# Minibinder variants against a DUF2173 family protein

The target was a DUF2173 family protein.

Target sequence: MANLDKLLQIKGVFAAGEFSDDGKLVAYKGDITEEEAAMAAEMCAANNAMAKMQADGYTAFSGKEWTPLVGWALTGPKYSVCVVGNVGVFVKNDEVSFNEVFKALREEAGK

Starting binder sequence: MDPDLRDIIDEAIEEAAAEVGPDDDVAVMVLFDLPPEESDYRVAATVFFRGGRPVFANLEIAERN

Backbone model:
């Protein structure tokens, strides 16, 4: 089970969550509502499935191996969601180090 | 791991924007593969444009073998 409090300590991270493969919210903490976390869980699980399919396509077209994925990010103007496995965070783009976030996500997702 | 993913994101957006005209509503995919000595990762970016401006990006990150 991921340590969401540890993720929240990273500068720029304002919410963290864990979700099931089928998009059910397992746990969340931070500056989001339960409704927002539940919607994020569904969307992150769906995007996990899409990202896996896209990685297979990238491998076929580029001739370079794109599988397995480390993770993914969906980046808007001010905020991003970053996911590895079944663990994700919401971050403020102008405060965060994405490399630090993905390192922490990899550690927590492996638990 | 040398360049921060923020720098890769910014470069992908700039490269994608070169393919986009004013007022276009399109998505542009950029396979961003830095030389192995510069990055441990491959990044595929899909940058979404509305009215010719980038509005968000979806990034997928794979580790180099």
């Amino acid at each position: 089970m991921a340590n969401l409090d540890k993720l929240l300590q990273i500068k720029g991270v304002f919410a963290a969550g864990e979700f099931s493969d089928d998009g059910k919210l397992v746990a969340y903490k931070g500056d989001i509502t339960e409704e927002e976390a539940a919607m994020a869980a569904e969307m992150c699980a769906a995007n996990n499935a899409m990202a896996k399919m896209q990685a297979d396509g990238y491998t076929a077209f580029s001739g370079k191996e794109w599988t397995p994925l480390v993770g993914w990010a969906l980046t808007g103007p001010k905020y991003s969601v970053c996911v590895v496995g079944n663990v994700g965070v919401f971050v403020k783009n102008d405060e965060v180090s994405f490399n630090e976030v993905f390192k922490a996500l990899r550690e927590e997702a492996g638990k | 791991m040398d360049p921060d993913l923020r720098d890769i994101i910014d470069e992908a957006i700039e490269e994608a924007a070169a393919e986009v005209g004013p007022d276009d509503d399109v998505a542009v995919m950029v396979l961003f593969d830095l030389p192995p000595e510069e990055s441990d990762y491959r990044v595929a970016a899909t940058v979404f444009f509305r009215g010719g401006r980038p509005v968000f990006a979806n990034l997928e990150i794979a580790e180099r073998n």

All structures and binding outcomes here came from computational prediction, and none was measured in an experiment.

## 1. Positions 6 and 62

The starting binder received two substitutions, R to L at position 6 and A to L at position 62. R6, in helix 1, had hydrogen bonded to the backbone of target N93 and V96 and rested against F98. A62, in strand 3, had touched target W66.

The pair was computed to be unfavorable, and the starting design remained the current lead. The variant could not be placed reliably on the target, so its contacts were unknown. Leucine cannot make arginine's side-chain hydrogen bonds, a possible cost, but neither substitution was tested alone.

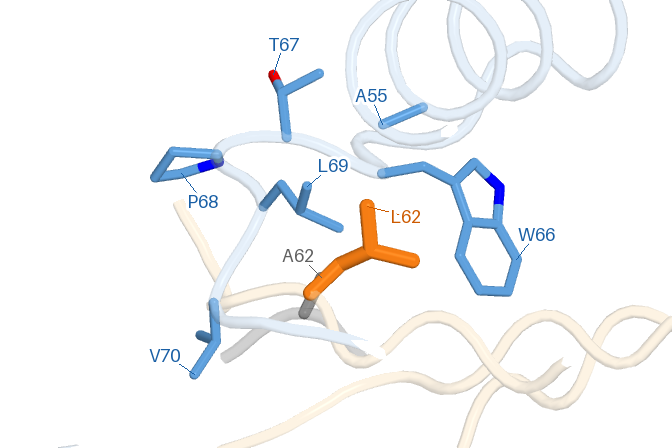
A to L at binder position 62, with the old side chain in gray, the new one in orange and target residues, including A55, W66 and L69, in blue. Dashes in these pictures mark polar contacts in a single prediction; the discussion ignores those that don't recur across predictions.

## 2. Position 60

This variant changed E to L at position 60 in strand 3. The glutamate had lain against target A51, Q54 and Y58 and hydrogen bonded to Y58.

Predicted affinity was essentially unchanged, and the substitution was not kept. Leucine retained target A51 and Q54, lost Y58, and reached A55 and L69. The added nonpolar contact may have offset the missing hydrogen bond.

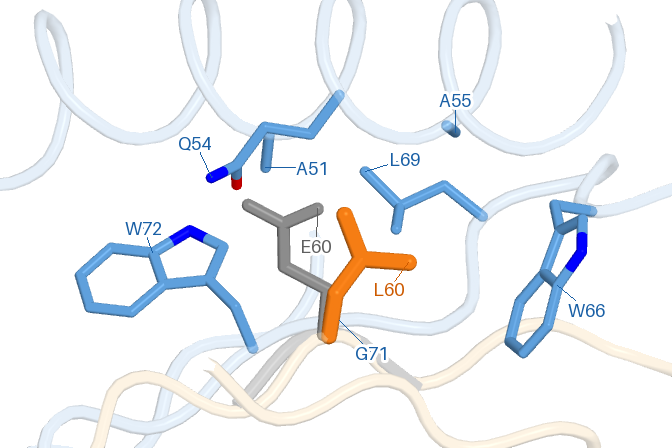
E to L at binder position 60, with target A51, Q54, A55 and L69.

## 3. Position 62

The substitution was A to F at position 62, where alanine's methyl group had contacted only target W66.

The calculation favored it, and it became the current lead. Phenylalanine reached target A55, Y58 and L69 as well as W66. Its ring probably filled a hydrophobic pocket that alanine had left largely empty, outweighing the loss of contacts between binder A44 and target W66 and between binder E60 and target Q54.

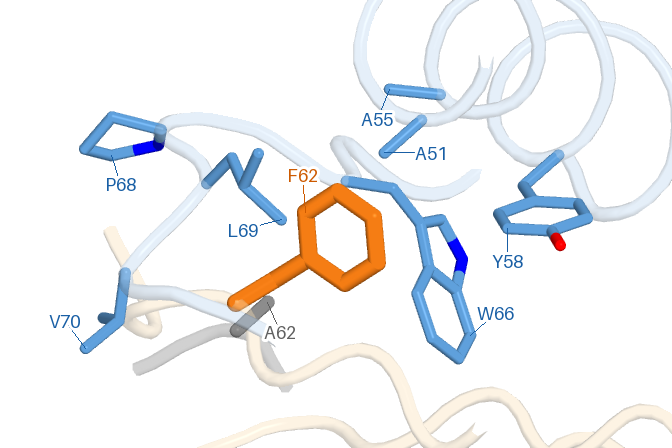
A to F at binder position 62, with target A55, Y58, W66 and L69.

## 4. Positions 31 and 42

This variant combined L to Y at position 31 with R to H at position 42. L31, in strand 1, had sat against target Y58 and W66. R42, in strand 2, had touched target W66 and hydrogen bonded to the backbone of E65.

Together they were expected to reduce affinity, and both were dropped. Tyrosine kept W66 but lost Y58, while histidine only grazed E65 and W66, probably being too short to replace arginine. Binder E60 also lost its hydrogen bond to target Y58. New hydrogen bonds from binder N58 and N65 to target N47 and E65, respectively, apparently did not compensate.

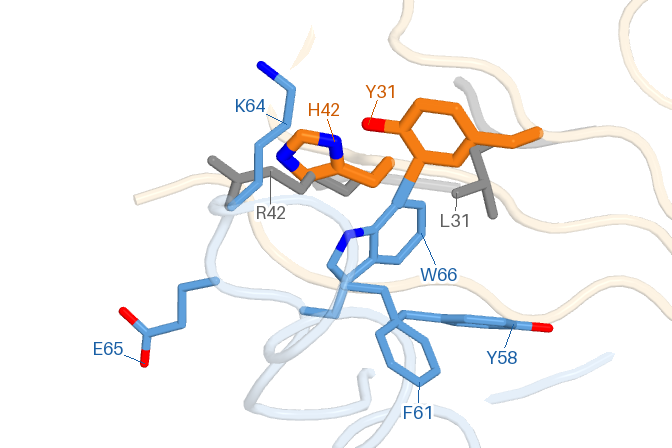
R to H at binder position 42 and L to Y at position 31, with target Y58, E65 and W66.

## 5. Positions 55 and 62

Strand 3 took V to P at position 55 and F to A at position 62. V55 had only skimmed target T75, G76 and P77, whereas F62 had nestled among A55, Y58, W66 and L69.

This variant was predicted to diminish binding and was set aside. Alanine again touched only W66, and proline lay loosely by P77. Emptying the pocket was a likely cause, in line with variant 3, although proline may also have strained the strand.

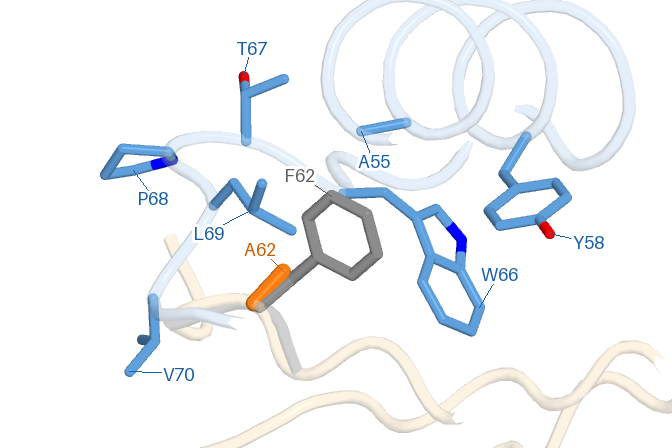
F to A at binder position 62, with target A55, Y58, W66 and L69.

## 6. Positions 62 and 63

The substitutions were F to W at position 62 and E to I at position 63. F62 had occupied the hydrophobic pocket. E63 had formed a salt bridge with target R106 and met P68 through both packing and a backbone hydrogen bond.

The calculation strongly disfavored the pair, leaving the current lead in place. Tryptophan touched target A55 and W66 through L69 but not Y58, which also lost its hydrogen bond with binder E60. Isoleucine contacted target V70, giving up P68 and the salt bridge. An oversized ring, the missing charge or both could have been responsible.

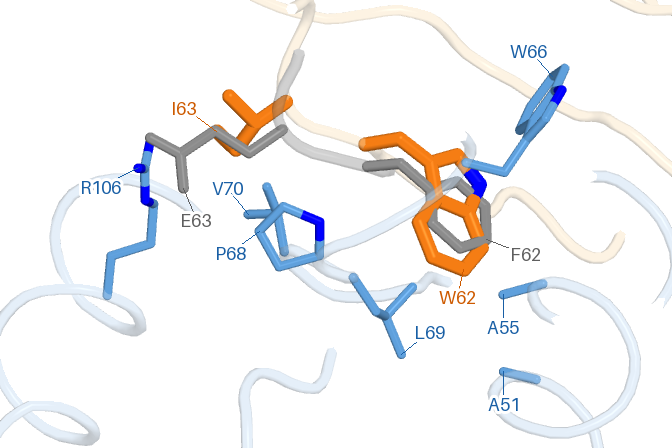
F to W at binder position 62 and E to I at position 63, with target W66, P68, V70 and R106.

## 7. Positions 55 and 57

This variant carried V to R at position 55 and A to V at position 57. V55 had made only glancing contact with target T75 through P77, and A57 had paired backbone to backbone with T75.

The combination was expected to enhance affinity and became the current lead. Arginine remained peripheral and valine kept the same backbone pairing, so the contacts did not explain the gain. Valine's preference for β-strands may have steadied the binding edge, but its effect could not be separated from arginine's.

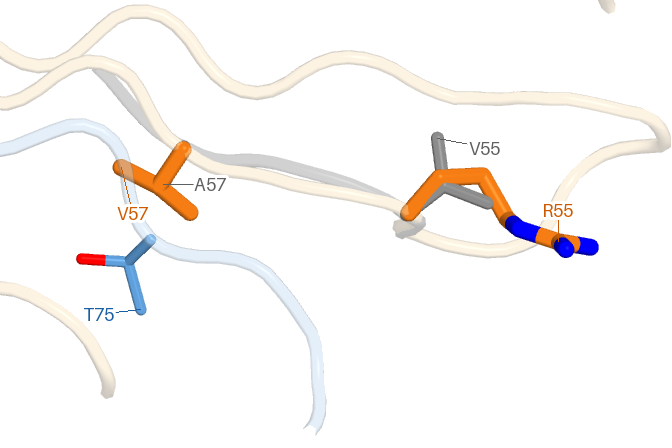
A to V at binder position 57 and V to R at position 55, with target T75.

## 8. Position 29

In strand 1, the substitution was M to T at position 29. Methionine had leaned on target Y58.

Threonine was computed to be favorable and was carried forward. It touched the same tyrosine, with no new contact to account for the result. A short, β-branched side chain may have suited the strand better than flexible methionine.

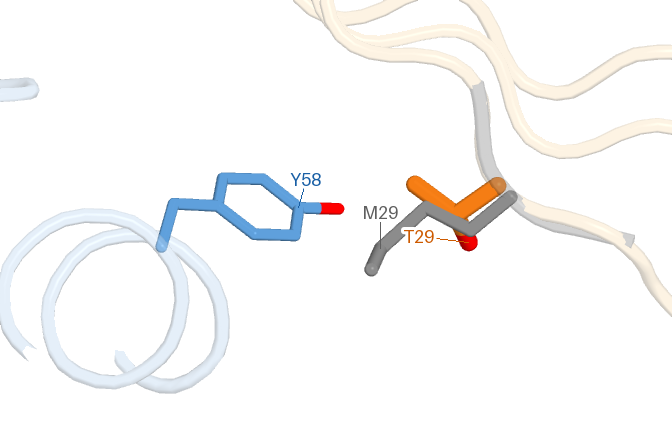
M to T at binder position 29, with target Y58.

## 9. Positions 32 and 43

This variant paired F to I at position 32 in strand 1 with V to Y at position 43 in strand 2. Both old residues had scarcely reached target W66.

The pair was predicted to boost binding and joined the current lead. The new residues were similarly marginal to W66. Elsewhere, binder E63 gained contact with target V70, and binder I9 lost target F98. An indirect adjustment of the binder's fold was plausible, though neither substitution could be credited alone.

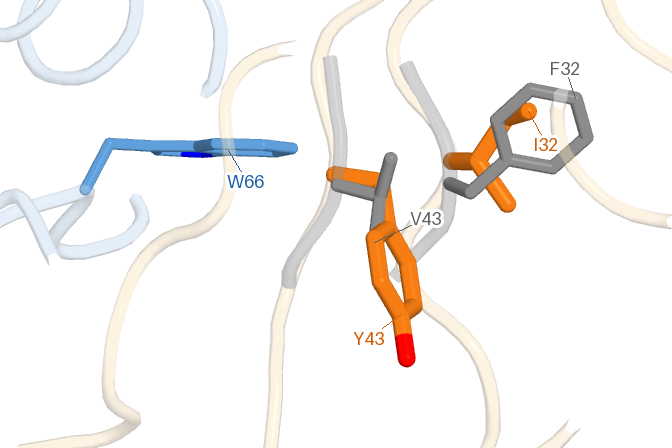
F to I at binder position 32 and V to Y at position 43, with target W66.

## 10. Position 31

The substitution was L to N at position 31, where leucine had bridged the rings of target Y58 and W66.

It was disfavored by the calculation, so leucine stayed. Asparagine touched only W66, and target Y58 also lost its contact with binder T29 and its hydrogen bond with binder E60. Like tyrosine in variant 4, asparagine failed to engage Y58, suggesting that leucine's shape and nonpolar surface both suited this site.

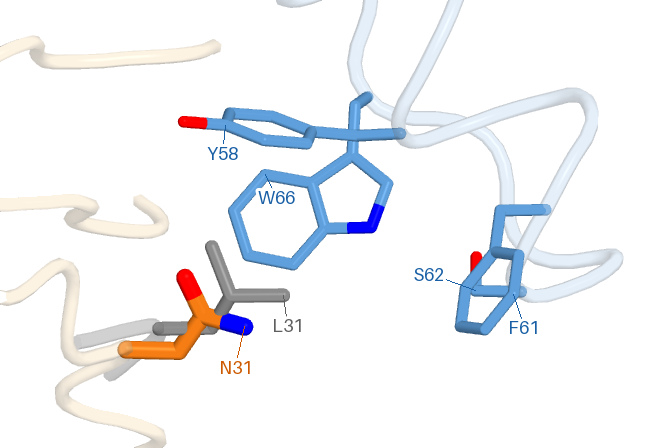
L to N at binder position 31, with target Y58, F61, S62 and W66.

## 11. Position 62

This variant changed F to G at position 62. The ring had packed against target A55, Y58, W66 and L69.

Glycine was expected to reduce affinity sharply and was rejected. It made only faint contact with target W66 and P68 through V70, and the hydrogen bonds from binder N58 to target N47 and binder E60 to target Y58 disappeared. The vacant pocket probably explained much of the loss, perhaps compounded by a more flexible strand.

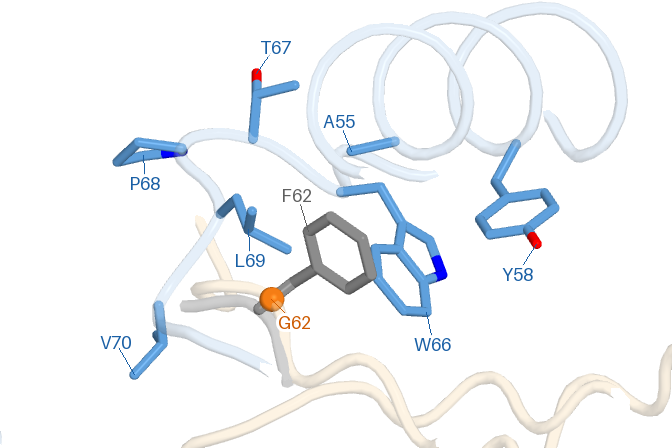
F to G at binder position 62, with target A55, Y58, W66 and L69.

## 12. Position 32

The substitution was I to V at position 32, where isoleucine had merely brushed target W66.

The calculation rated it about neutral, and the current lead kept isoleucine. Valine was also at the fringe of W66, so the removed carbon probably mattered little to the interface.

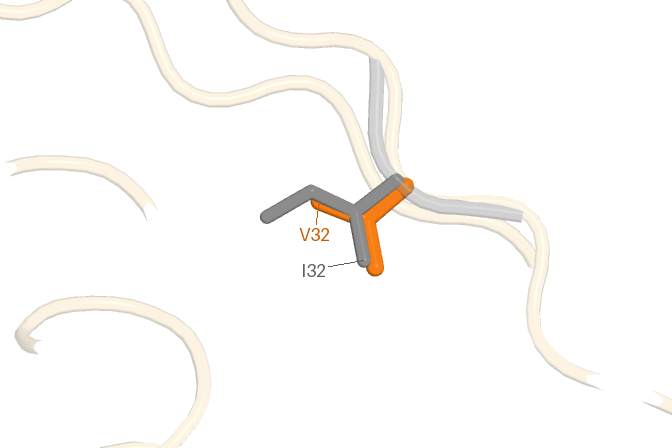
I to V at binder position 32, with no target residue near enough to be drawn.

## 13. Positions 57 and 61

Strand 3 received V to L at position 57 and I to H at position 61. The V57 backbone had hydrogen bonded to target T75. I61 had paired with the backbone of target V70 and G71 while its side chain lay against V70 and F102.

This variant was computed to be highly unfavorable and was discarded. Both positions kept their backbone pairing. Leucine traded a further hydrogen bond to T75 for packing, histidine kept F102 but no longer packed against V70, and binder N58 lost its bond to target N47. A polar ring on a hydrophobic patch was a plausible cause, although leucine's weaker strand preference may have contributed.

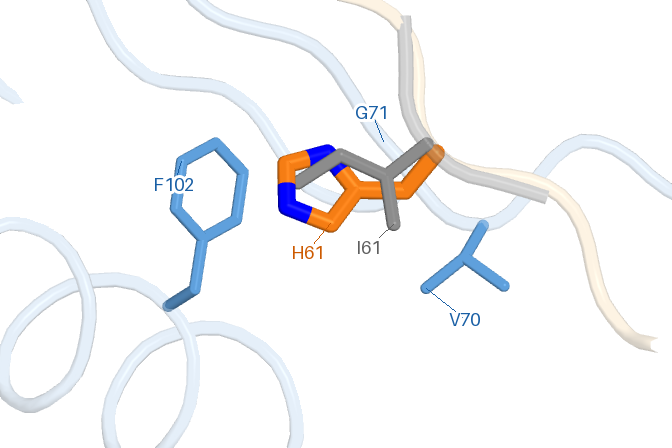
I to H at binder position 61, with target V70, G71 and F102.

## 14. Positions 6 and 59

The substitutions were R to H at position 6 and L to R at position 59. R6 had bonded to the backbone of target N93 and V96 and touched F98. L59, in strand 3, had paired with the backbone of target A73.

They were predicted to diminish binding greatly, and neither was kept. Histidine retained only F98. The new arginine preserved the A73 pairing, hydrogen bonded to T75 and reached F98, while binder V57 and N58 lost hydrogen bonds to target T75 and N47. The cost may have come from loosening the helix's attachment, placing a charge beside nonpolar F98, or both.

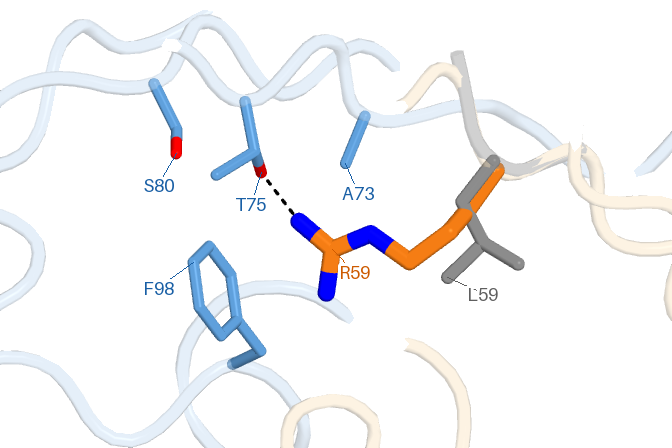
L to R at binder position 59, with target A73, T75, S80 and F98.

## 15. Position 4

This variant changed D to N at position 4, in the loop before helix 1. Aspartate had hardly touched target N99.

Expected affinity stayed about level, and the current lead was retained. Asparagine made the same slight contact, suggesting that the charge here was unimportant.

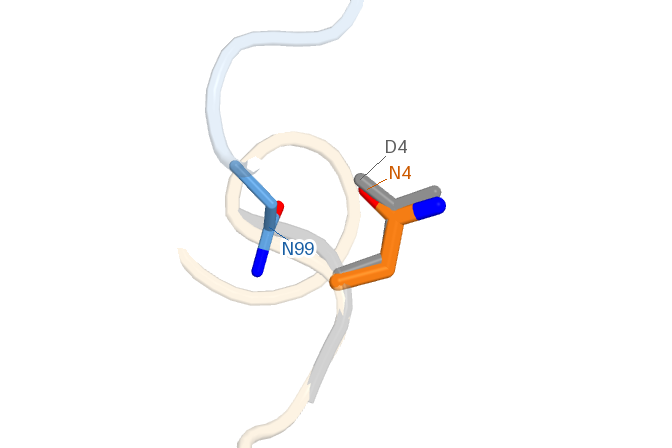
D to N at binder position 4, with target N99.

## 16. Position 42

The substitution was R to F at position 42. Arginine had lain along target W66 and hydrogen bonded to the E65 backbone.

It was computed to make little difference, so arginine remained. Phenylalanine lost the hydrogen bond but packed against target K64, E65 and W66. That broader contact, which histidine had lacked in variant 4, probably compensated.

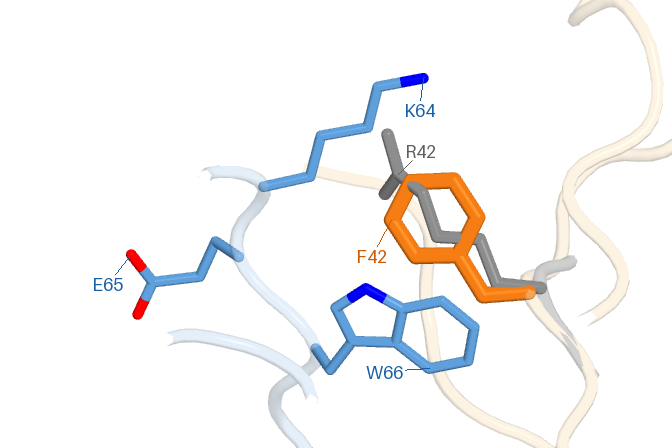
R to F at binder position 42, with target K64, E65 and W66.

## The final design and the target's preferences

The best design was variant 9, predicted to bind far better than the start. It differed from the start by carrying T29, I32, Y43, R55, V57 and F62.

Final binder sequence: MDPDLRDIIDEAIEEAAAEVGPDDDVAVTVLIDLPPEESDYRYAATVFFRGGRPRFVNLEIFERN

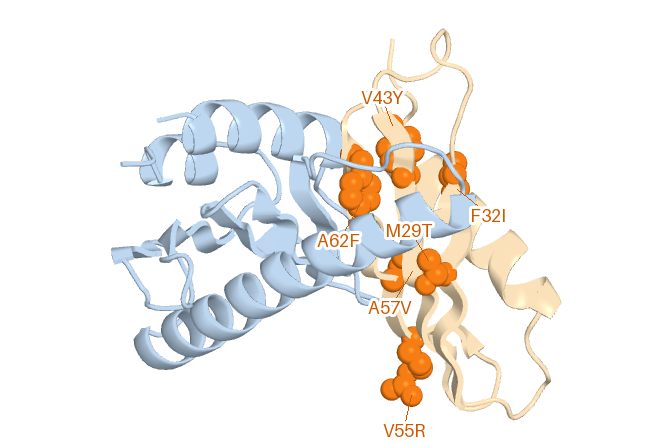
The final complex, with the target in pale blue, the binder in pale orange and side chains that differ from the start as orange spheres.

The predictions favored a binder whose strand 3 paired with the target backbone, through positions 57, 59, 61 and 63, along the stretch from target T75 to P68. The clearest side-chain preference was phenylalanine at binder position 62, among target A55, Y58, W66 and L69. Nearby, leucine was preferred at binder position 31 against target Y58 and W66, and threonine at position 29 against Y58.

Paired substitutions gave less direct support for nonpolar binder residues at 59 and 61, arginine at 6 to reach the backbone of target N93 and V96, and glutamate at 63 opposite target R106. Binder R55 with V57, and I32 with Y43, were favored as pairs for reasons the contacts left unclear. Binder position 42 accepted arginine or phenylalanine, position 60 accepted glutamate or leucine in the starting design, and positions 4 and 32 tolerated conservative changes.

The calculations argued against small residues at binder position 62 and asparagine at 31. With the caution that each came alongside another substitution, they also argued against tryptophan at 62, isoleucine at 63, histidine at 42 or 61, arginine at 59, tyrosine at 31, proline at 55, and leucine or histidine at 6.